# Changing a nanobody against a Variovorax lipoprotein

The target is a putative periplasmic or secreted lipoprotein from an unclassified Variovorax.

Target sequence, possibly a single domain: MNPDIQLRHDVFAQLNWDPAVNACDVDVRVTNGVVTLVGRVADEAQRAAAERAARRTEGLTTLLNGLTVRPAAVIAR

Starting nanobody, numbered sequentially along the chain: EVQLVESGGGLVQAGGSLRLSCAASGFTVGDNHMYWYRQAPGKEREWVAAIYPDGSTNYADSVKGRFTISRDNSKNTVYLQMNSLKPEDTAVYYCNVVIESPSGKLTAYWGQGTQVTVSS

Backbone model:
């Protein structure tokens, strides 16, 4: 089994399992054990929640949070 | 259509055992990354165990030595054997799969869950 493929799937499962995270526009890239979150989220709370969820993954050592906060047309605060 | 149906939950006394089943359709369990998760009332959702296409497994520290994930590819079913159960294992248990499309896109599916209650 390619360890990067395993880690990618494990991280994605954590993101999609967490009700605090809207992972609709989030993808996971893994190269040589380095996990990078890419994509867009609605606000900084979502960006932080995605990082927290990803860090729950067993065996994760390096996480880069490349998620951007894109003001959606309707972001109620 | 991908479906996951959990069963085998119930009420058991502390120290007891239960085996959960996750019957899958729409995909082959042996070819995919399969997981068990749980959520207790008022608590965050918690990963429990994983089984990978190559047959290797992984467990959360809280369940190592007590729980065993396995599968039966001929029945397209994943199992969670839970031994030495504790009241803190009380939760709804969910089966989950992460599937990679030919284009490389990941999609996650989970079932409706099965309740496990461990009385002291």
């Amino acid at each position: 089994m390619n360890p990067d493929i395993q880690l990618r799937h494990d991280v994605f499962a954590q993101l999609n399992w967490d009700p605090a995270v809207n992972a609709c526009d989030v993808d996971v890239r893994v190269t040589n054990g380095v996990v990078t979150l890419v994509g867009r989220v609605a606000d900084e709370a979502q960006r932080a929640a995605a990082e927290r969820a990803a860090r729950r993954t067993e065996g994760l050592t390096t996480l880069l949070n490349g998620l951007t906060v894109r003001p959606a047309a309707v972001i109620a605060r | 259509e991908v479906q996951l149906v959990e069963s085998g939950g119930g009420l058991v006394q502390a120290g007891g055992s239960l085996r959960l089943s996750c019957a899958a359709s729409g995909f082959t369990v042996g070819d995919n990354h399969m997981y068990w998760y749980r959520q207790a009332p008022g608590k965050e959702r918690e990963w429990v165990a994983a089984i990978y296409p190559d047959g290797s497994t992984n467990y959360a520290d809280s369940v190592k030595g007590r729980f065993t994930i396995s599968r039966d590819n001929s029945k397209n079913t994943v199992y969670l054997q839970m031994n030495s159960l504790k009241p803190e294992d009380t939760a709804v248990y969910y089966c989950n799969v992460v599937i990679e499309s030919p284009s490389g896109k990941l999609t996650a599916y989970w079932g409706q869950g099965t309740q496990v209650t461990v009385s002291s």

Every structure and binding outcome here is predicted by computation rather than measured.

## Design 1: T107V

T107, in the binder's CDR3, only grazes target F12, and valine replaces its hydroxyl with a methyl group. Against the target, the T107V variant is predicted to perform on par with the starting design. V107 makes the same glancing contact, which suggests that the hydroxyl contributes little. The change is not kept.

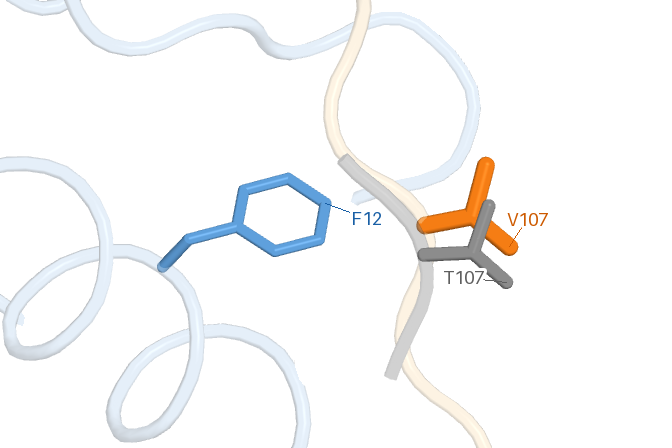
T107V beside target F12, with the old side chain gray, the new one orange and the target blue. In every panel, a dashed line is a polar contact in that particular model; the text goes by what most predictions agree on, which may be fewer bonds.

## Design 2: Y52L

The binder's Y52, in CDR2, lies against target Q6 and D10 and hydrogen-bonds to D10. Grafting Y52L onto the starting design loosens its predicted grip. The variant cannot be placed reliably on the target, but leucine has neither ring nor hydroxyl, and either loss could matter. Y52 stays.

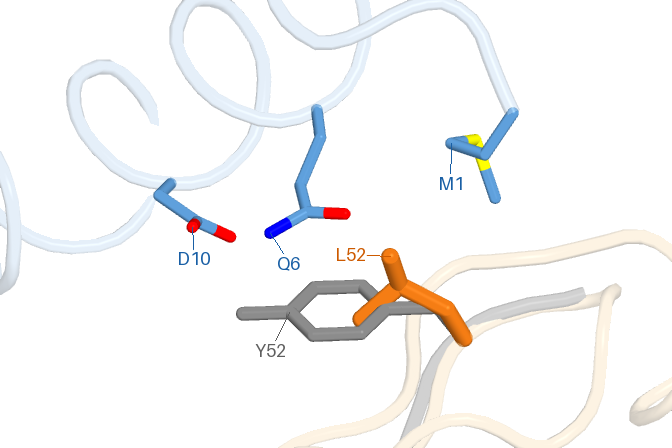
Y52L laid onto the earlier design's pose, with target M1, Q6 and D10.

## Design 3: L106F

In CDR3, the binder's L106 rests against R8, H9 and F12 on a target helix. After L106F, predicted binding deteriorates sharply. No dependable pose emerges. Both side chains are hydrophobic, so the likely difficulty is the size and shape of the rigid ring. Leucine is retained.

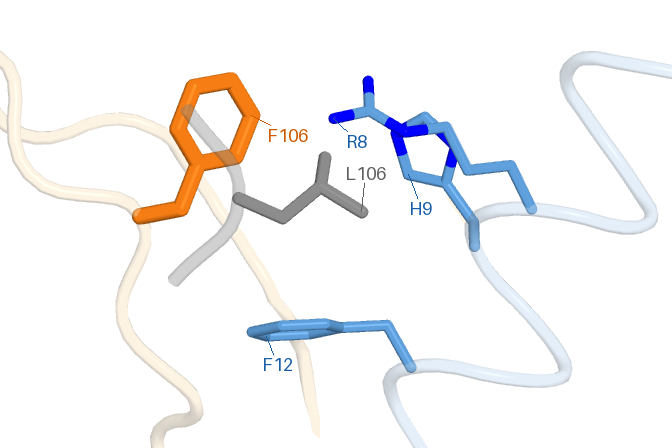
L106F superimposed on the earlier design's pose, with target R8, H9 and F12.

## Design 4: N96L and T107S

Two CDR3 residues change together: N96, which brushes target A13, and T107, which brushes target F12. In the prediction, the pair seems to help binding. L96 now nestles against target A13 and W17, while S107 remains peripheral. A nonpolar side chain covering this nonpolar patch is a plausible explanation, although neither change is tested alone. Both are carried forward in the best design so far.

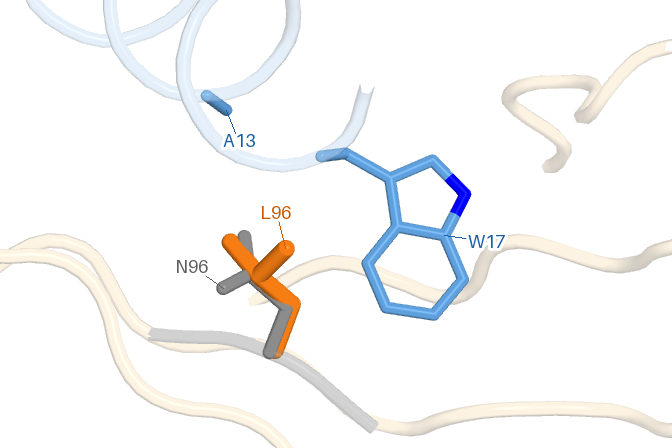
N96L with target A13 and W17.

## Design 5: Y52K

Lysine replaces the binder's Y52, which contacts target Q6 and hydrogen-bonds to target D10. This variant is predicted to perform far worse than the best design so far and is dropped. Its placement is uncertain. A positive charge might seem suited to aspartate, but a flexible chain probably cannot replace the ring's broad packing surface.

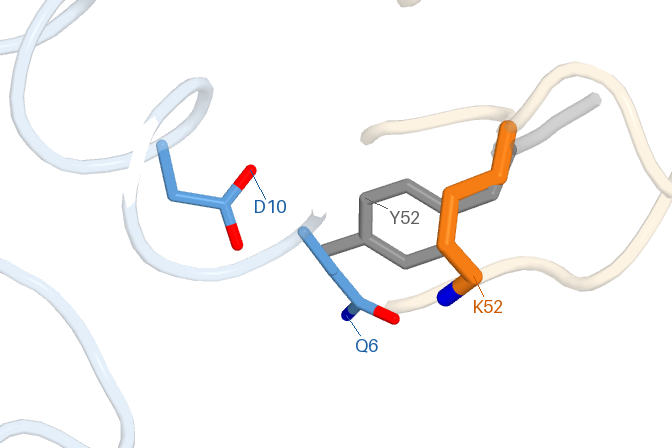
Y52K with target Q6 and D10.

## Design 6: Y35R

The binder's Y35, in CDR1, hydrogen-bonds to the backbone of target H9 and D10 and to the D10 side chain, and lies against target D10 and A13. Introducing Y35R greatly loosens the modelled grip. No reliable pose is found. Arginine can donate hydrogen bonds, but presumably not with the geometry this site requires. Y35 stays.

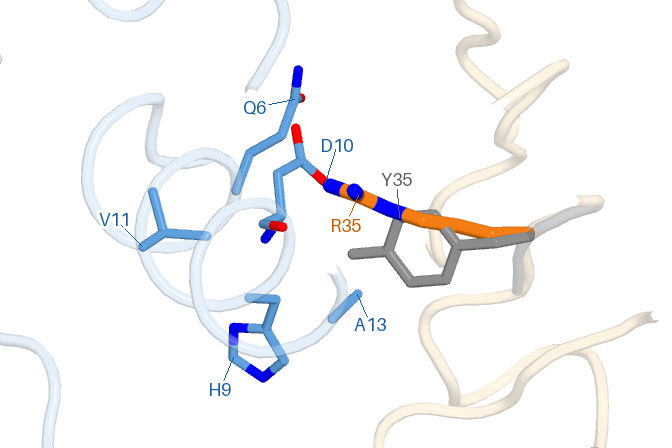
Y35R laid onto the earlier design's pose, with target Q6, H9, D10, V11 and A13.

## Design 7: S56Y and L106F

The binder's S56, in CDR2, scarcely reaches target Q6, while its L106 meets target R8, H9 and F12. After S56Y and L106F, computed binding deteriorates severely, and neither is kept. The pose is unresolved. L106F alone was already damaging and may account for the loss, leaving the effect of S56Y unknown.

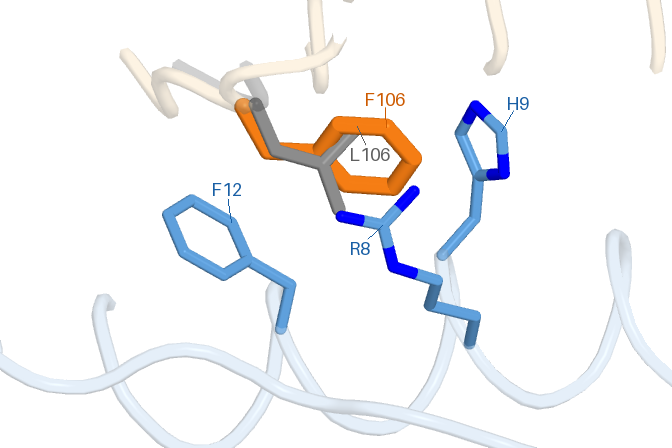
L106F with target R8, H9 and F12.

## Design 8: Y52N and D54E

In CDR2, Y52 contacts target Q6 and D10, and D54 touches target M1. Changing them to asparagine and glutamate seems to hurt predicted binding badly. There is no trustworthy pose to inspect. Asparagine may be too short to stand in for tyrosine, though the longer acid could also contribute. Both changes are discarded.

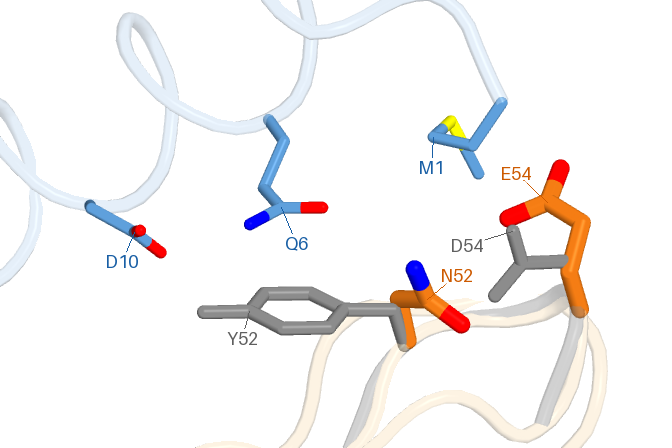
Y52N and D54E overlaid on the earlier design's pose, with target M1, Q6 and D10.

## Design 9: H33F

The binder's H33, in CDR1, sits against target Q6 and H9. The H33F variant is predicted to perform better than the best design so far. F33 keeps the contact with target H9 and meets M1 in place of Q6. Phenylalanine preserves a flat ring while shedding polar nitrogens, which probably suits the neighboring methionine. H33F is carried forward with N96L and T107S.

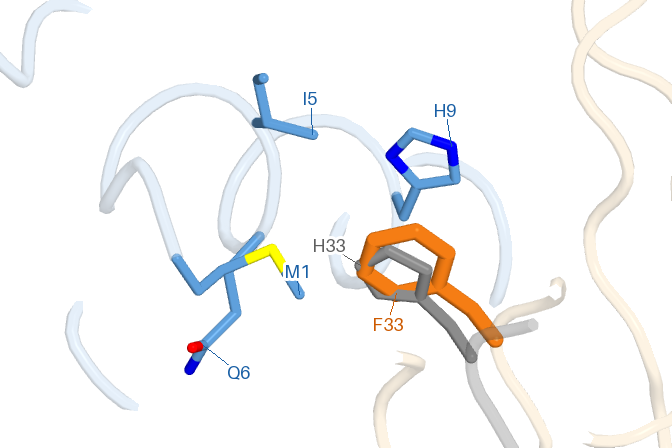
H33F with target M1, I5, Q6 and H9.

## Design 10: Y52R and N58Y

The binder's Y52 now touches target M1 as well as Q6 and D10, while its CDR2 neighbor N58 skims target E58. Grafting on Y52R and N58Y loosens the predicted grip. R52 still touches target M1 and Q6 and hydrogen-bonds to Q6. Y58 lies against target Q6 and D10 and takes over the hydrogen bond to D10. Supplying that bond from another position is apparently not enough, and the pair is dropped.

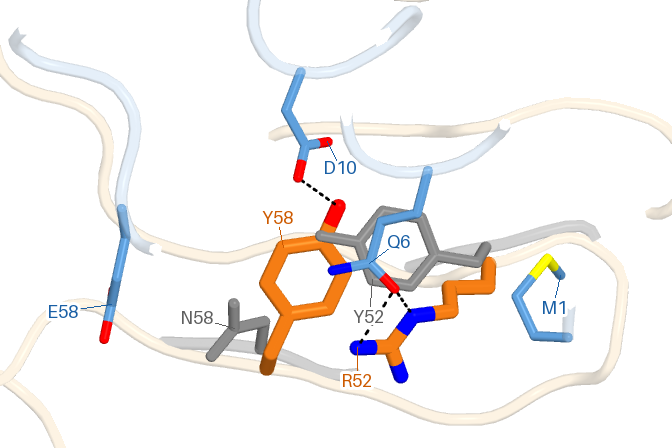
Y52R and N58Y with target M1, Q6, D10 and E58.

## Design 11: Y35F

This change removes only the hydroxyl through which binder Y35 bonds to target H9 and D10. After Y35F, predicted binding deteriorates steeply. F35 still rests against target D10 and A13, but the hydrogen bonds are gone. Because the packing survives, the comparison points to those bonds as a major contribution. Tyrosine is retained.

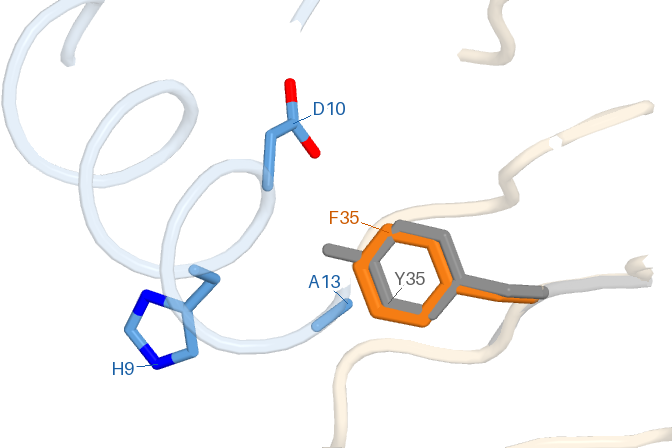
Y35F with target H9, D10 and A13.

## Design 12: P102S

The binder's P102, in CDR3, has no lasting contact with the target. In the prediction, P102S seems neutral for binding. Serine finds no steady partner either, and the loop apparently does not depend on proline's rigidity. The best design so far is unchanged.

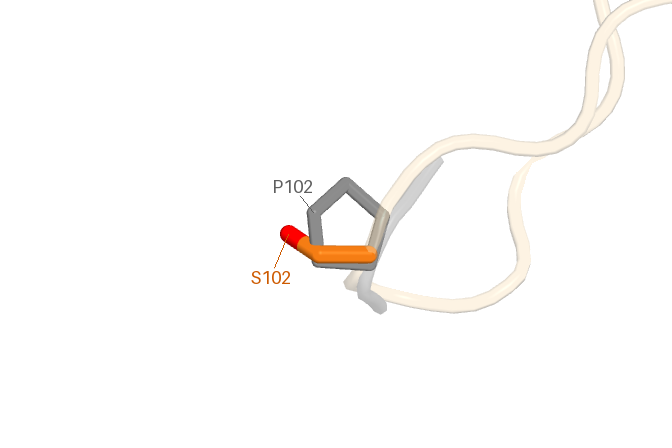
P102S, with no target residue near enough to draw.

## Design 13: Y35I and Y52G

Binder residues Y35 and Y52 both hydrogen-bond to target D10 and lie against its helix. The variant with Y35I and Y52G is predicted to perform far worse than the best design so far. It has no reliable pose. Neither replacement offers a ring or hydroxyl, so the aspartate probably loses both partners. Neither change is kept.

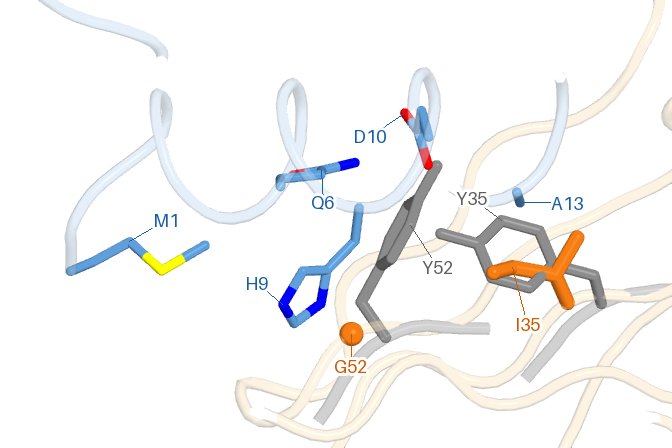
Y35I and Y52G with target M1, Q6, H9, D10 and A13.

## Design 14: L96G and V98L

In CDR3, L96 covers target A13 and W17, and V98 fits against target H9, F12 and A13. Introducing L96G and V98L loosens the computed grip, so both are dropped. G96 has no steady contact, whereas L98 keeps valine's partners. Binder R45 loses its hydrogen bond to the target W17 backbone, and binder A108 loses its packing against target F12. A new salt bridge from binder K64 to target E58 apparently cannot offset these losses.

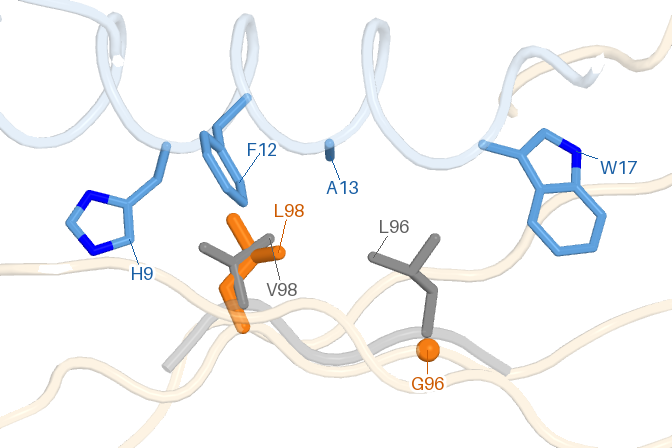
L96G and V98L with target H9, F12, A13 and W17.

## Design 15: F33H and P53N

Binder F33, against target M1 and H9, returns to histidine, while P53 in CDR2, also against target M1, becomes asparagine. Predicted binding deteriorates greatly. H33 keeps both contacts and binder E100 gains a hydrogen bond to target H9, but N53 hardly reaches M1. More polar surroundings may suit the methionine poorly, though the contacts do not explain so large a loss. The pair is discarded.

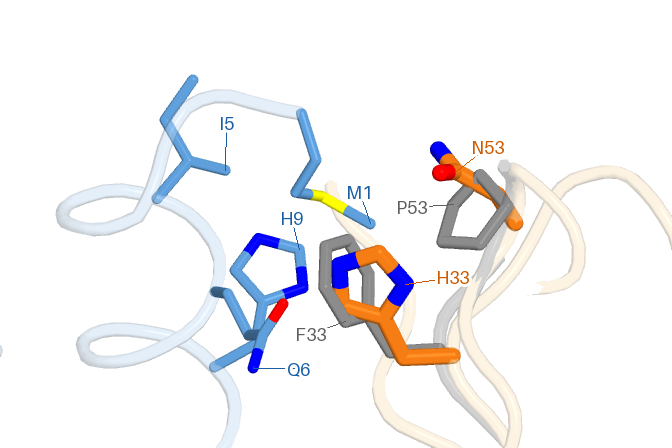
F33H and P53N with target M1, I5, Q6 and H9.

## Design 16: D54S and A108G

The binder's D54 touches target M1, and its A108, in CDR3, sits against target F12 and N16. Together, D54S and A108G seem to hurt predicted binding. S54 maintains its contact, but G108 only grazes alanine's partners. The missing methyl group or a more flexible backbone may be responsible, although D54S cannot be excluded. Neither is kept.

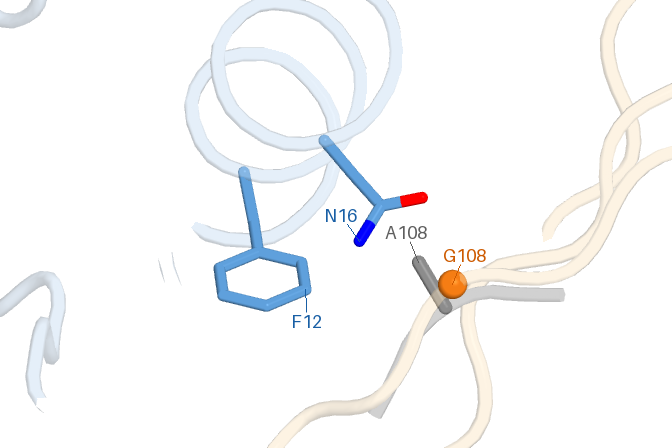
A108G with target F12 and N16.

## Design 17: V98A

Alanine trims two methyl groups from binder V98, which contacts target H9, F12 and A13. This variant is predicted to perform far worse than the best design so far. A98 loses target A13 and only brushes H9 and F12, probably leaving a gap in the middle of the interface. Valine stays.

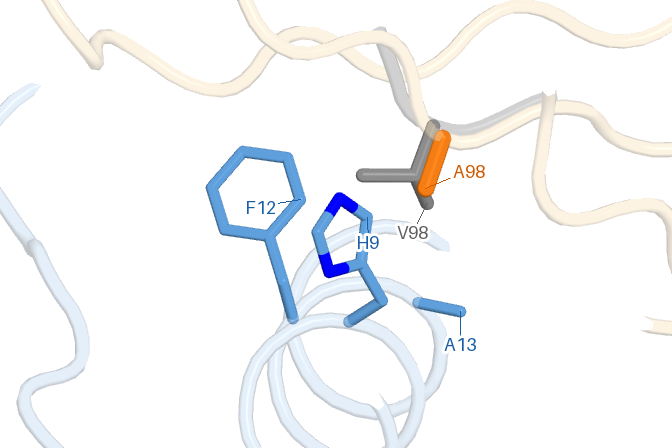
V98A with target H9, F12 and A13.

## Design 18: Y52R and D54S

The binder's Y52 spans target M1, Q6 and D10, and its D54 also touches M1. Grafting on Y52R and D54S loosens the modelled grip. R52 lies against target Q6 and forms a salt bridge with D10 but leaves M1, which S54 still touches. Charge pairing appears not to replace tyrosine's fit, though the two changes are not separated. Both are dropped.

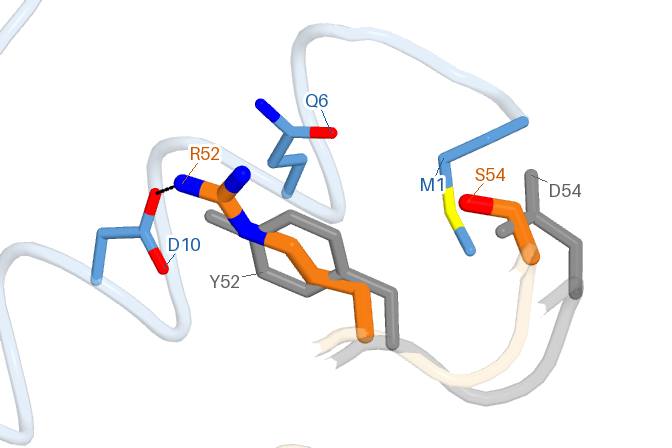
Y52R and D54S with target M1, Q6 and D10.

## Design 19: D54W and L106W

Tryptophan replaces both binder D54, beside target M1, and binder L106, against target R8, H9 and F12. Predicted binding deteriorates sharply. The nanobody adopts a different pose, with W54 against target G66 and T68, and W106 touching target R29 and hydrogen-bonding to D27. The original site may lack room for one or both rings. Neither change is kept.

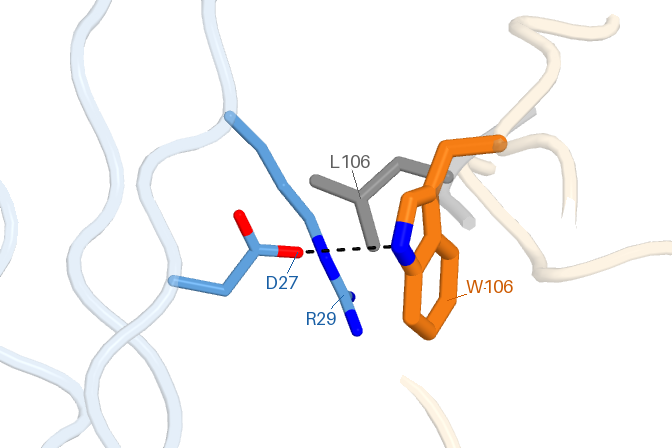
L106W with target D27 and R29, the old binder laid onto the new pose.

## The design with H33F, N96L and T107S

Design 9 is the best overall. It is predicted to bind far better than the starting nanobody, with moderate confidence in the modelled interface.

Final sequence: EVQLVESGGGLVQAGGSLRLSCAASGFTVGDNFMYWYRQAPGKEREWVAAIYPDGSTNYADSVKGRFTISRDNSKNTVYLQMNSLKPEDTAVYYCLVVIESPSGKLSAYWGQGTQVTVSS

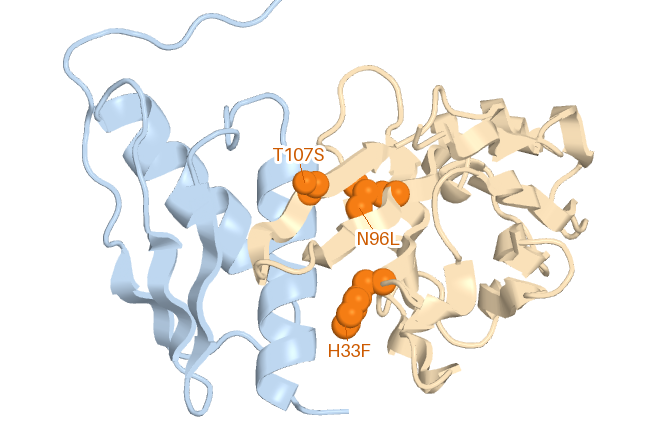
The whole final complex, with the target pale blue, the binder pale orange and the H33F, N96L and T107S side chains as orange spheres.

## What this target wants from a binder

The predictions favor a close fit along the target helix from Q6 to W17. Around target D10, they favor tyrosines at binder positions 35 and 52. Position 35 depends on its hydroxyl, and every design replacing Y52 fares worse, even when a salt bridge forms.

Along target H9, F12, A13 and W17, they favor aliphatic side chains of suitable size: binder V98 and L106 and, on evidence from paired changes, L96 and A108. Near target M1, phenylalanine is preferred to histidine at binder position 33. Framework residues Y37, R45, Y94 and W110 surround target W17, and binder E100 and the G104 backbone hold target R8, although none of these is varied.

The predictions argue against replacing either of the tyrosines at 35 and 52, shrinking the aliphatic residues or placing an aromatic ring at binder position 106. The single changes at peripheral binder positions 102 and 107 offer no predicted gain.